# Designing a minibinder against ribosomal protein S8

The target is ribosomal protein S8 from Agaricomycetes.

Target sequence: MPLPHDLCSQLQNAFRARNARVAVHHSTQNLGILGILLRSGFISSVTRGTFAAPDPAAFHRVSDSQKRIWADLKYRDDLPVLNDMELISKPSHRVFMDLSEIRLICSGRRAQTVKPLGMGEVAVVRTKEKEHEWLEAREALALKLSGEVICRAR

Starting binder: QPFYYYPYFQRRFLRAFLSDEDDDDEDGFHFRPEEEDLERAIKELKQKLKDLEEEAKEGGEDDEDTEMQRGTLQFTLSNAERNLRDVKANQ

A model of the two together, with the target as the first chain:
């Protein structure tokens, strides 16, 4: 299973190269993170497809190894909208935060091991609630859910 | 209740992995916010923010939970408005 750092590297590399789109491995984690980036305005679309192209119909006709998620990248005034994407929780050191810690970083305060979120910066929280597994930090606060803080994007 | 401007998208995420069904739309799994989608989301977010402020007035002083929900709604609304500008600029 691909790690979240693979997605972070792929997105950063694609934005730095000024690509129009990027294909990543199809997984619930990548869908969750890309969904947050989409609703936060960092990317313009998310589409299932194959290694060859975004194509929702063809997605169902190929093997799992050929399945991809395609993201269309967003640029504003000829600059990438996503400037940096950084893994927070790693397999060697998982980072879990309770609601008070998440509130701290959302309000410009440092939590124990996580620096505050900057202007327009988002963080990805994975929770144990099946219907709310992938939330942005403020969404997590509003739902009173906490969990593993996967990555941050600005 | 906390709000996203894409509640439909979350349900399709769950459906796509848990049920292994096609998502029931004609084009399959494809999400591209259009101007109409964003305008609808902004209207809903503004209404929810208005409702939150009315509830705060009835309960008296703003508490920490109300302040947090207001911040979340304002952040989300700002994102949706910026996203709408992006969509209009690319048309």
């Amino acid at each position: 299973m691909p790690l979240p750092h693979d997605l972070c590297s792929q997105l950063q590399n694609a934005f730095r190269a000024r690509n129009a789109r990027v294909a990543v491995h199809h997984s619930t984690q990548n869908l969750g993170i890309l969904g947050i980036l989409l609703r936060s305005g960092f990317i313009s679309s998310v589409t299932r497809g194959t290694f060859a192209a975004p194509d929702p119909a063809a997605f169902h006709r190929v093997s799992d190894s050929q399945k991809r998620i395609w993201a269309d990248l967003k640029y504003r005034d000829d600059l990438p909208v996503l400037n940096d994407m950084e893994l927070i929780s790693k397999p060697s050191h998982r980072v879990f935060m309770d609601l008070s810690e998440i509130r701290l970083i959302c309000s410009g305060r440092r939590a124990q091991t996580v620096k505050p979120l900057g202007m327009g910066e988002v963080a990805v929280v994975r929770t144990k609630e099946k219907e709310h597994e992938w939330l942005e930090a403020r969404e997590a606060l509003a739902l009173k859910l906490s969990g593993e803080v996967i990555c941050r994007a600005r | 209740q906390p709000f996203y401007y894409y509640p439909y998208f979350q349900r399709r995420f769950l459906r796509a992995f848990l049920s292994d069904e096609d998502d029931d739309d004609e084009d399959g799994f494809h999400f591209r916010p259009e101007e109409e989608d964003l305008e609808r989301a902004i209207k809903e977010l503004k209404q929810k923010l208005k409702d939150l402020e009315e509830e705060a007035k009835e309960g008296g002083e703003d508490d920490e939970d109300t302040e947090m929900q207001r911040g979340t709604l304002q952040f989300t609304l700002s994102n949706a408005e910026r996203n709408l500008r992006d969509v209009k600029a690319n048309q």

All structures and binding effects here are computed, not measured.

## 1. Positions 4 and 82

The first variant changes the binder's tyrosine 4 and arginine 82 to asparagine. Tyr4 hydrogen-bonds to target His132 and touches Leu135 and Glu139, while Arg82 lies against the like-charged target Arg76. Does this hurt binding?

No, the prediction is essentially neutral. Asn4 makes no lasting contact and Asn82 only grazes Arg76, so relief from repulsion may offset the lost contacts. The starting binder remains the working design.

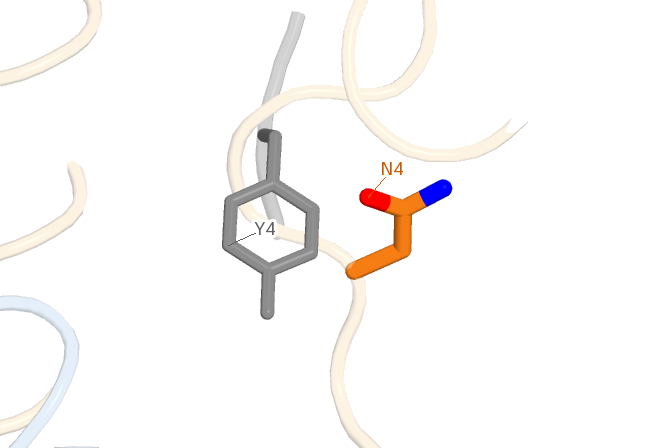
Tyrosine 4 to asparagine, overlaid on the new pose (old side chain gray, new orange; target residues are blue, though none is near enough to appear here). The close-ups each come from a single predicted structure, whose polar contacts are dashed; the text follows the consensus of the predictions, so the two can differ.

## 2. Position 9

Phenylalanine 9, which brushes target Gly35 and Arg39, becomes leucine. Is this a better binder?

No, the two are predicted to be on par, and the working design stands. Leu9 has no steady contact, but the ring probably contributed little.

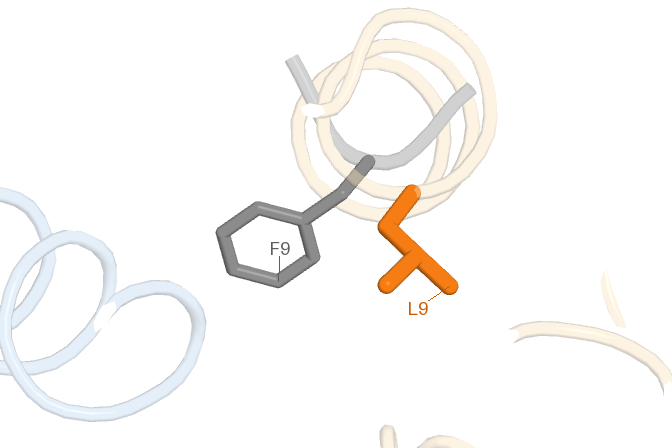
Phenylalanine 9 to leucine, overlaid on the new pose, with no target residue in range.

## 3. Position 75

Phenylalanine 75, resting against target Val122 and Arg138, becomes isoleucine. What is the net effect?

A predicted loss, so the replacement is dropped. Ile75 keeps Arg138 but loses Val122, perhaps because its branched side chain has less reach. New contacts elsewhere, including a salt bridge from binder Asp65 to target Arg103, do not compensate.

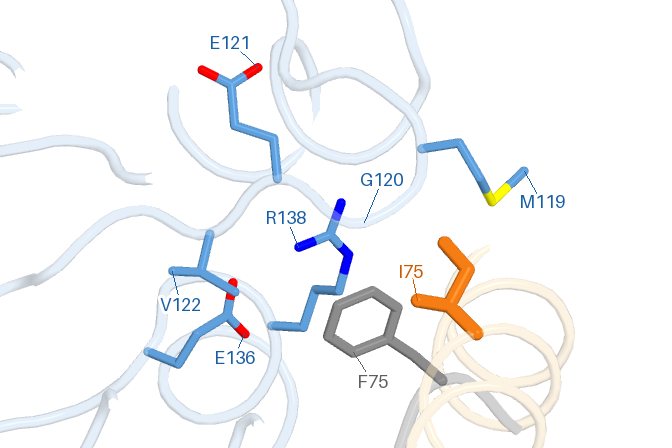
Phenylalanine 75 to isoleucine, near target Val122, Glu136 and Arg138.

## 4. Position 10

Glutamine 10, in faint contact with target Arg39 and Glu131, becomes glutamate. Does binding suffer?

No, computed binding is about the same, and the working design stays. Glu10 finds no stable partner, so a nearby arginine does not guarantee a salt bridge.

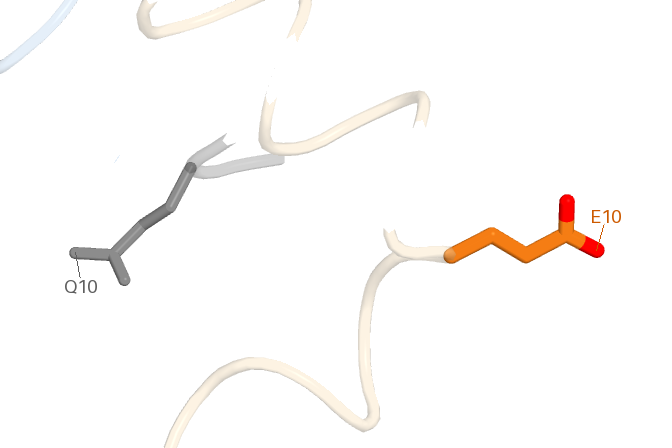
Glutamine 10 to glutamate, overlaid on the new pose, with no target residue in range.

## 5. Positions 9 and 22

This variant changes phenylalanine 9 to valine and aspartate 22 to asparagine. Phe9 skims target Gly35 and Arg39, and Asp22 skims His60. Does it bind better?

No, it is modelled as level and is not kept. Val9 just reaches target Leu38 and Asn22 holds nothing steadily, suggesting that both positions are peripheral.

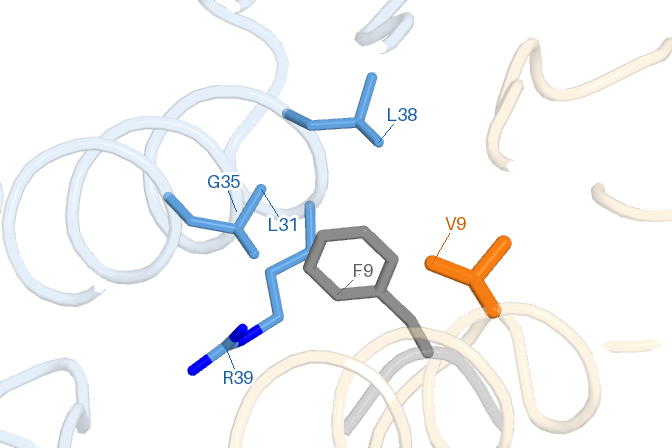
Phenylalanine 9 to valine, beside target Leu31, Gly35, Leu38 and Arg39.

## 6. Positions 17 and 82

Phenylalanine 17 becomes serine and arginine 82 becomes aspartate. The ring covers target His26, Ser27, Thr28 and Leu31, and the arginine neighbors Arg76. What is the overall effect?

No net change is predicted, and neither replacement is kept. Ser17 grazes Thr28 and Leu31, and Asp82 forms no salt bridge with Arg76. Either the ring adds little or removing the repulsion masks its loss.

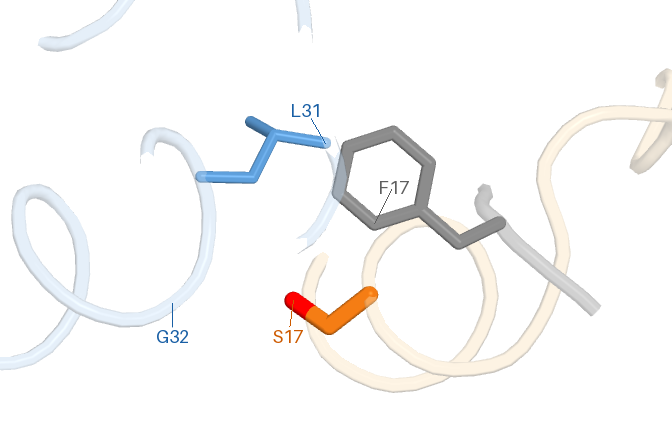
Phenylalanine 17 to serine, overlaid on the new pose, by target Leu31 and Gly32.

## 7. Positions 31 and 83

The binder's phenylalanine 31 becomes tryptophan and asparagine 83 becomes tyrosine. Phe31 shares a backbone hydrogen bond with target Val46, and Asn83 hydrogen-bonds to Lys74. Does this harm binding?

Yes, predicted binding falls sharply, and the variant is discarded. It cannot be placed reliably on the target, so its contacts are unknown. Either larger side chain might crowd the interface.

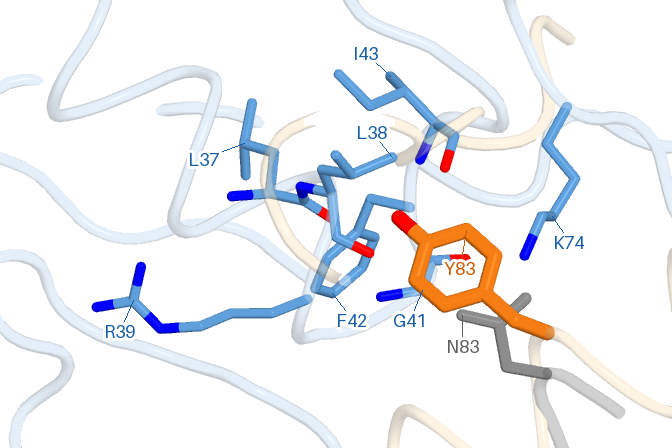
Asparagine 83 to tyrosine, laid onto the earlier pose, near target Leu38, Arg39, Gly41 and Lys74.

## 8. Positions 5 and 31

Tyrosine 5 becomes histidine and phenylalanine 31 becomes leucine. Tyr5 hydrogen-bonds to the backbone of target Arg39, and Phe31 pairs with the Val46 backbone. Is this the better binder?

No, the prediction is a tie, leaving the working design unchanged. His5 only brushes target Ala142, and binder Tyr4 loses His132. The new leucine preserves the backbone bond and meets target Leu38, so a ring seems unnecessary there.

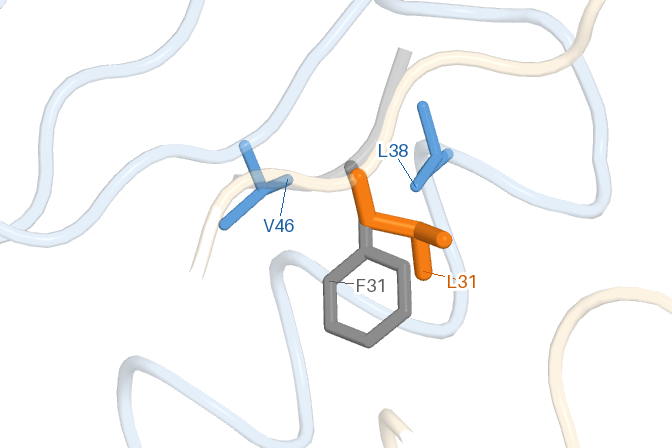
Phenylalanine 31 to leucine, with target Leu38 and Val46.

## 9. Positions 64 and 75

Glutamate 64 becomes lysine, alongside phenylalanine 75 to isoleucine. Glu64 forms a salt bridge with target Arg103, and Phe75 contacts Val122 and Arg138. How does binding change?

It is predicted to weaken, so both are dropped. Lys64 has no steady partner and Ile75 scarcely reaches Arg138. Because Ile75 is unfavorable alone, the charge reversal cannot be assigned the blame.

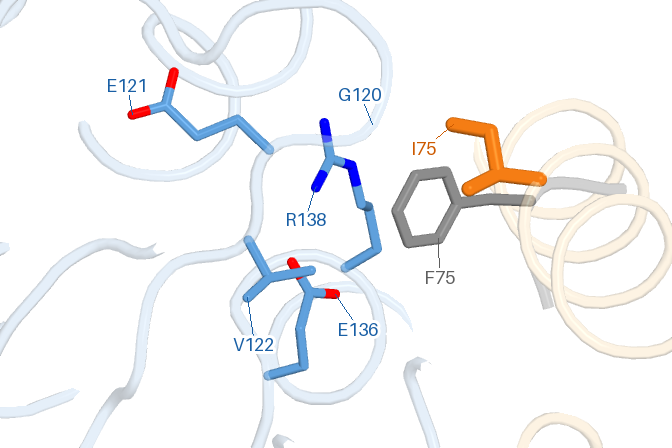
Phenylalanine 75 to isoleucine, facing target Gly120, Val122 and Arg138.

## 10. Positions 17 and 29

Phenylalanine 17 becomes methionine and phenylalanine 29 becomes glycine. Phe17 lies over target residues 26–28 and Leu31. Phe29 touches Leu31 and Arg48 and pairs with the Arg48 backbone. Does removing both rings hurt?

No, it is predicted to help, and this becomes the working design. Met17 settles against target Leu31, Val46 and Arg48, and Gly29 keeps the backbone pairing. Hydrogen bonds now link the Met17 and Ser19 backbones to Arg48, and binder Gln10 to Arg39, although Tyr4 loses His132. Glycine may clear room for the flexible methionine, but neither replacement is tested alone.

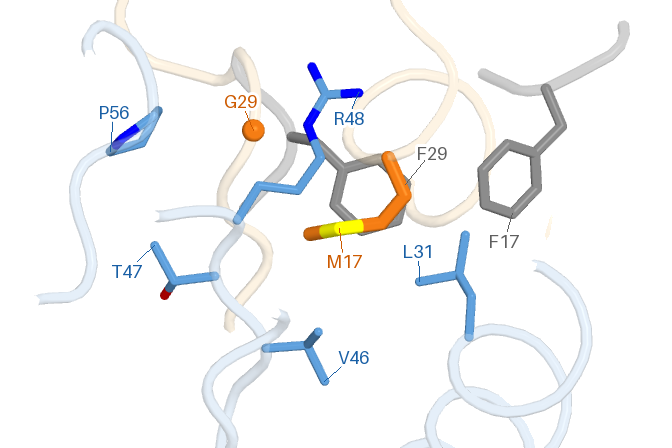
Phenylalanine 17 to methionine and phenylalanine 29 to glycine, overlaid on the new pose, around target Leu31, Val46 and Arg48.

## 11. Positions 5 and 75

Tyrosine 5, now against target Ala142, becomes histidine. Phenylalanine 75, against Gly120, Val122 and Arg138, becomes lysine. Does this variant bind better?

No, it is computed to be on par and is set aside. His5 touches target Glu139, while Lys75 sits near the like-charged Arg138. A new hydrogen bond from binder Asn79 to the target's Ser40 backbone may compensate, but the contacts do not clearly explain why lysine is tolerated when isoleucine is not.

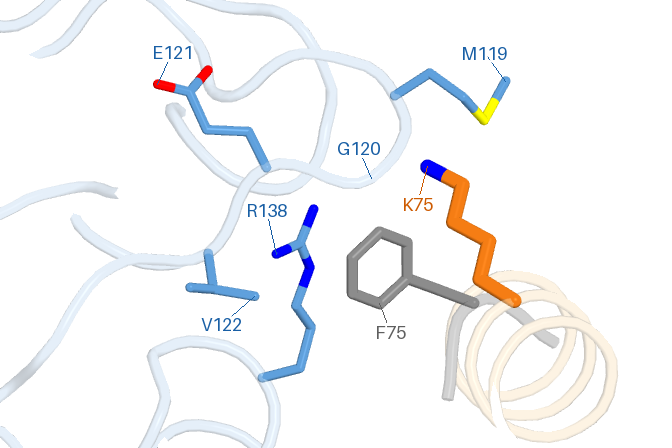
Phenylalanine 75 to lysine, near target Gly120, Val122 and Arg138.

## 12. Position 32

Arginine 32 becomes tyrosine. The arginine hydrogen-bonds to target Ser45 and forms a salt bridge with Asp72. What is the net effect?

Essentially none is predicted, so Arg32 stays. Tyr32 leans on Ser45 without either polar bond, while binder Tyr6 gains target His132, Leu135 and Glu139. The salt bridge appears dispensable.

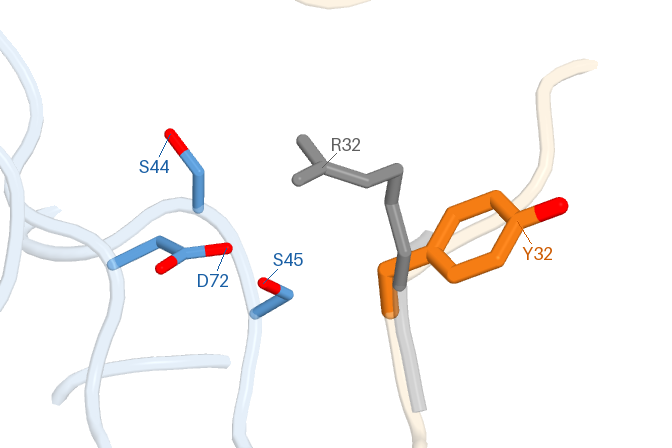
Arginine 32 to tyrosine, beside target Ser44, Ser45 and Asp72.

## 13. Positions 29 and 32

Glycine 29, paired with the backbone of target Arg48, becomes glutamine. Arginine 32, bonded to Ser45 and Asp72, becomes asparagine. Is there a cost?

Yes, a large predicted one, and the variant is rejected. Gln29 adds a hydrogen bond to Arg48 and touches target Pro56, and Asn32 still touches Ser45. However, binder Phe13 and Met17 lose Val46, and Ser19 loses Arg48. Refilling position 29 plausibly displaces them, though Asn32 may contribute.

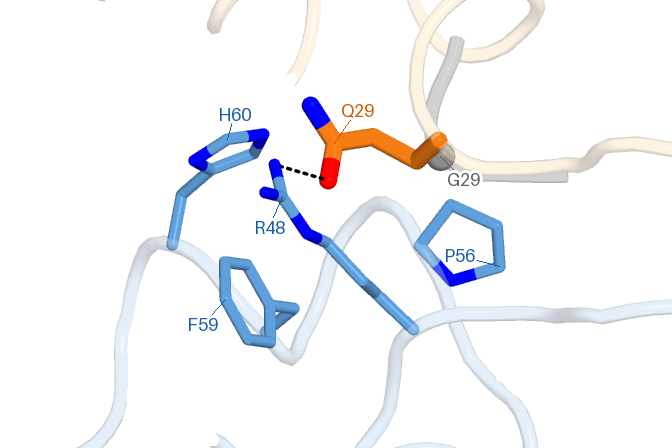
Glycine 29 to glutamine, among target Arg48, Pro56, Phe59 and His60.

## 14. Positions 19 and 29

Serine 19 becomes glutamine and glycine 29 becomes glutamate. Both hydrogen-bond to target Arg48 through their backbones. Is this a stronger binder?

No, it is predicted to be poorer and is not kept. Glu29 retains the backbone pairing, but Gln19 disengages. Despite gaining target Trp134, Met17 loses Val46 and its bond to Arg48. This again suggests that Met17 needs the space glycine leaves.

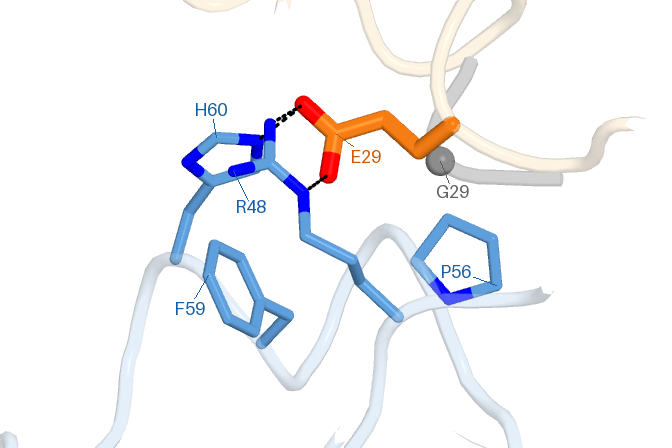
Glycine 29 to glutamate, among target Arg48, Pro56, Phe59 and His60.

## 15. Position 64

Glutamate 64, which has no steady target contact in the working design, becomes methionine. What happens to binding?

The prediction hardly moves, and Glu64 remains. Met64 only skims target Arg103, so charge here seems to matter little.

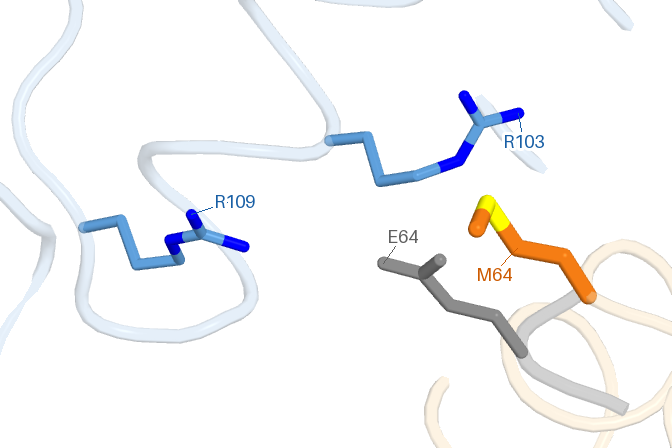
Glutamate 64 to methionine, near target Arg103 and Arg109.

## 16. Position 72

The binder's threonine 72, lying against target Arg138, becomes isoleucine. Does this impair binding?

No, predicted binding improves, and Ile72 joins the working design. It keeps Arg138 and adds target Leu141. Isoleucine is branched like threonine but larger and nonpolar, which probably suits the leucine and the hydrocarbon stem of the arginine.

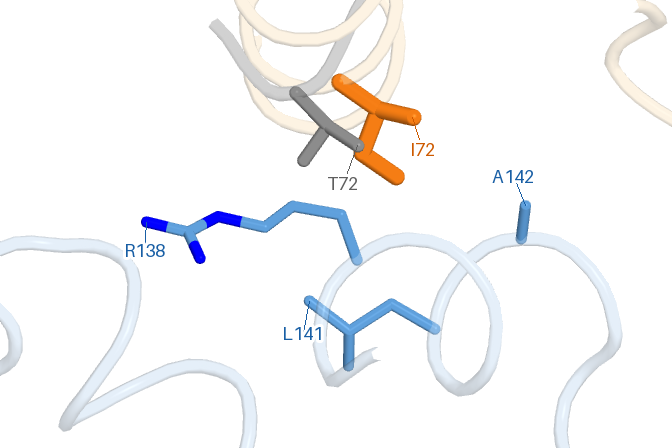
Threonine 72 to isoleucine, with target Arg138, Leu141 and Ala142.

## 17. Positions 6 and 30

Tyrosine 6 becomes histidine and histidine 30 becomes threonine. Tyr6 nestles among target Arg39, Leu135, Glu139 and Leu143 and hydrogen-bonds to His132. His30 hydrogen-bonds to target Thr47. Is the variant better?

No, it is modelled as the weaker binder and is dropped. Thr30 preserves the Thr47 bond, whereas His6 holds no steady contact. Losing the tyrosine is the likelier cause, though it is not isolated.

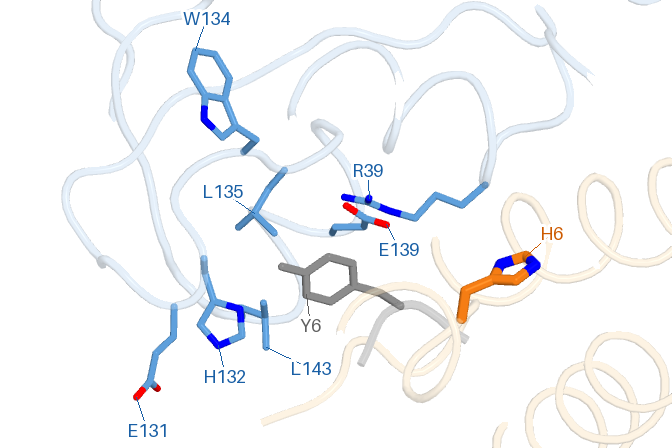
Tyrosine 6 to histidine, near target Arg39, His132, Leu135, Glu139 and Leu143.

## 18. Position 18

Leucine 18, a helix residue lightly touching target Leu31 and Arg48, becomes proline. What is the net result?

A predicted loss, so Leu18 stays. Pro18 meets target His26, but binder Gln10 loses Arg39, Phe13 loses Leu38 and Met17 loses Leu31. Proline cannot donate a backbone hydrogen bond and probably distorts the helix carrying them.

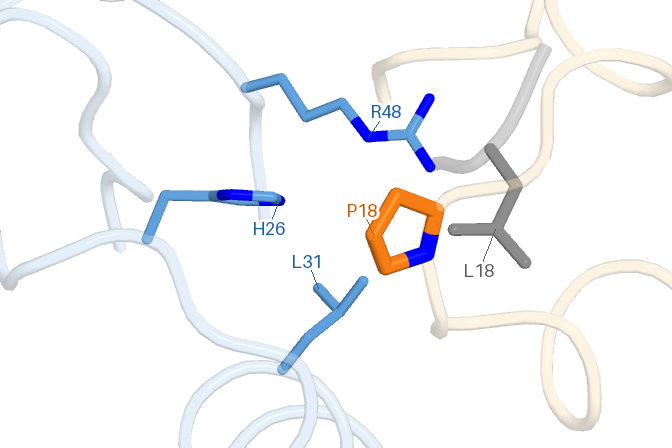
Leucine 18 to proline, beside target His26, Leu31 and Arg48.

## What the target wants

The best design carries phenylalanine 17 to methionine, phenylalanine 29 to glycine and threonine 72 to isoleucine. It has a confidently modelled interface and is predicted to bind better than the starting binder.

Final binder: QPFYYYPYFQRRFLRAMLSDEDDDDEDGGHFRPEEEDLERAIKELKQKLKDLEEEAKEGGEDDEDTEMQRGILQFTLSNAERNLRDVKANQ

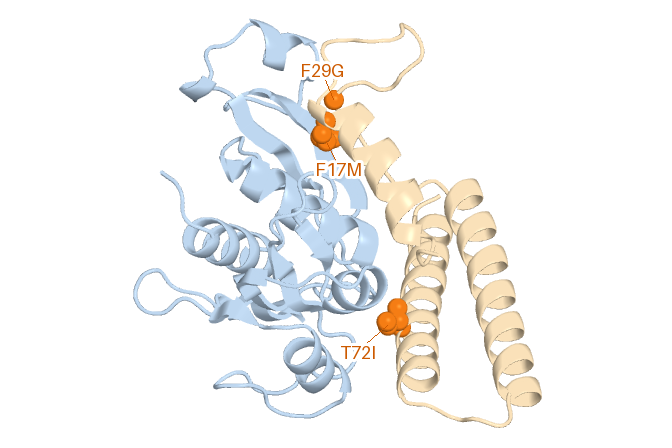
The final complex, with the target pale blue, the binder pale orange and the changed side chains as orange spheres.

The predictions favor nonpolar binder side chains, Phe13 and Met17, over the patch formed by target Leu31, Leu38 and Val46, with Gly29 leaving room. The binder's backbone at 29 and 31 pairs with the target strand at Arg48 and Val46, and position 31 accepts phenylalanine or leucine.

Elsewhere, they favor tyrosine at 6, reaching target Leu135 and His132, and hydrophobic Ile72 against Arg138 and Leu141. Phenylalanine at 75 fares better than isoleucine, although lysine is tolerated in one pairing. Binder Asn83 and Asp86 supply polar contacts to target Lys74, with Asp86 also reaching Arg76, but neither is tested alone.

Positions 9, 10, 32, 64 and 82 tolerate some replacements without predicted gain. The predictions discourage proline at 18, glutamine or glutamate at 29 in the pairings tried, and tryptophan at 31 together with tyrosine at 83.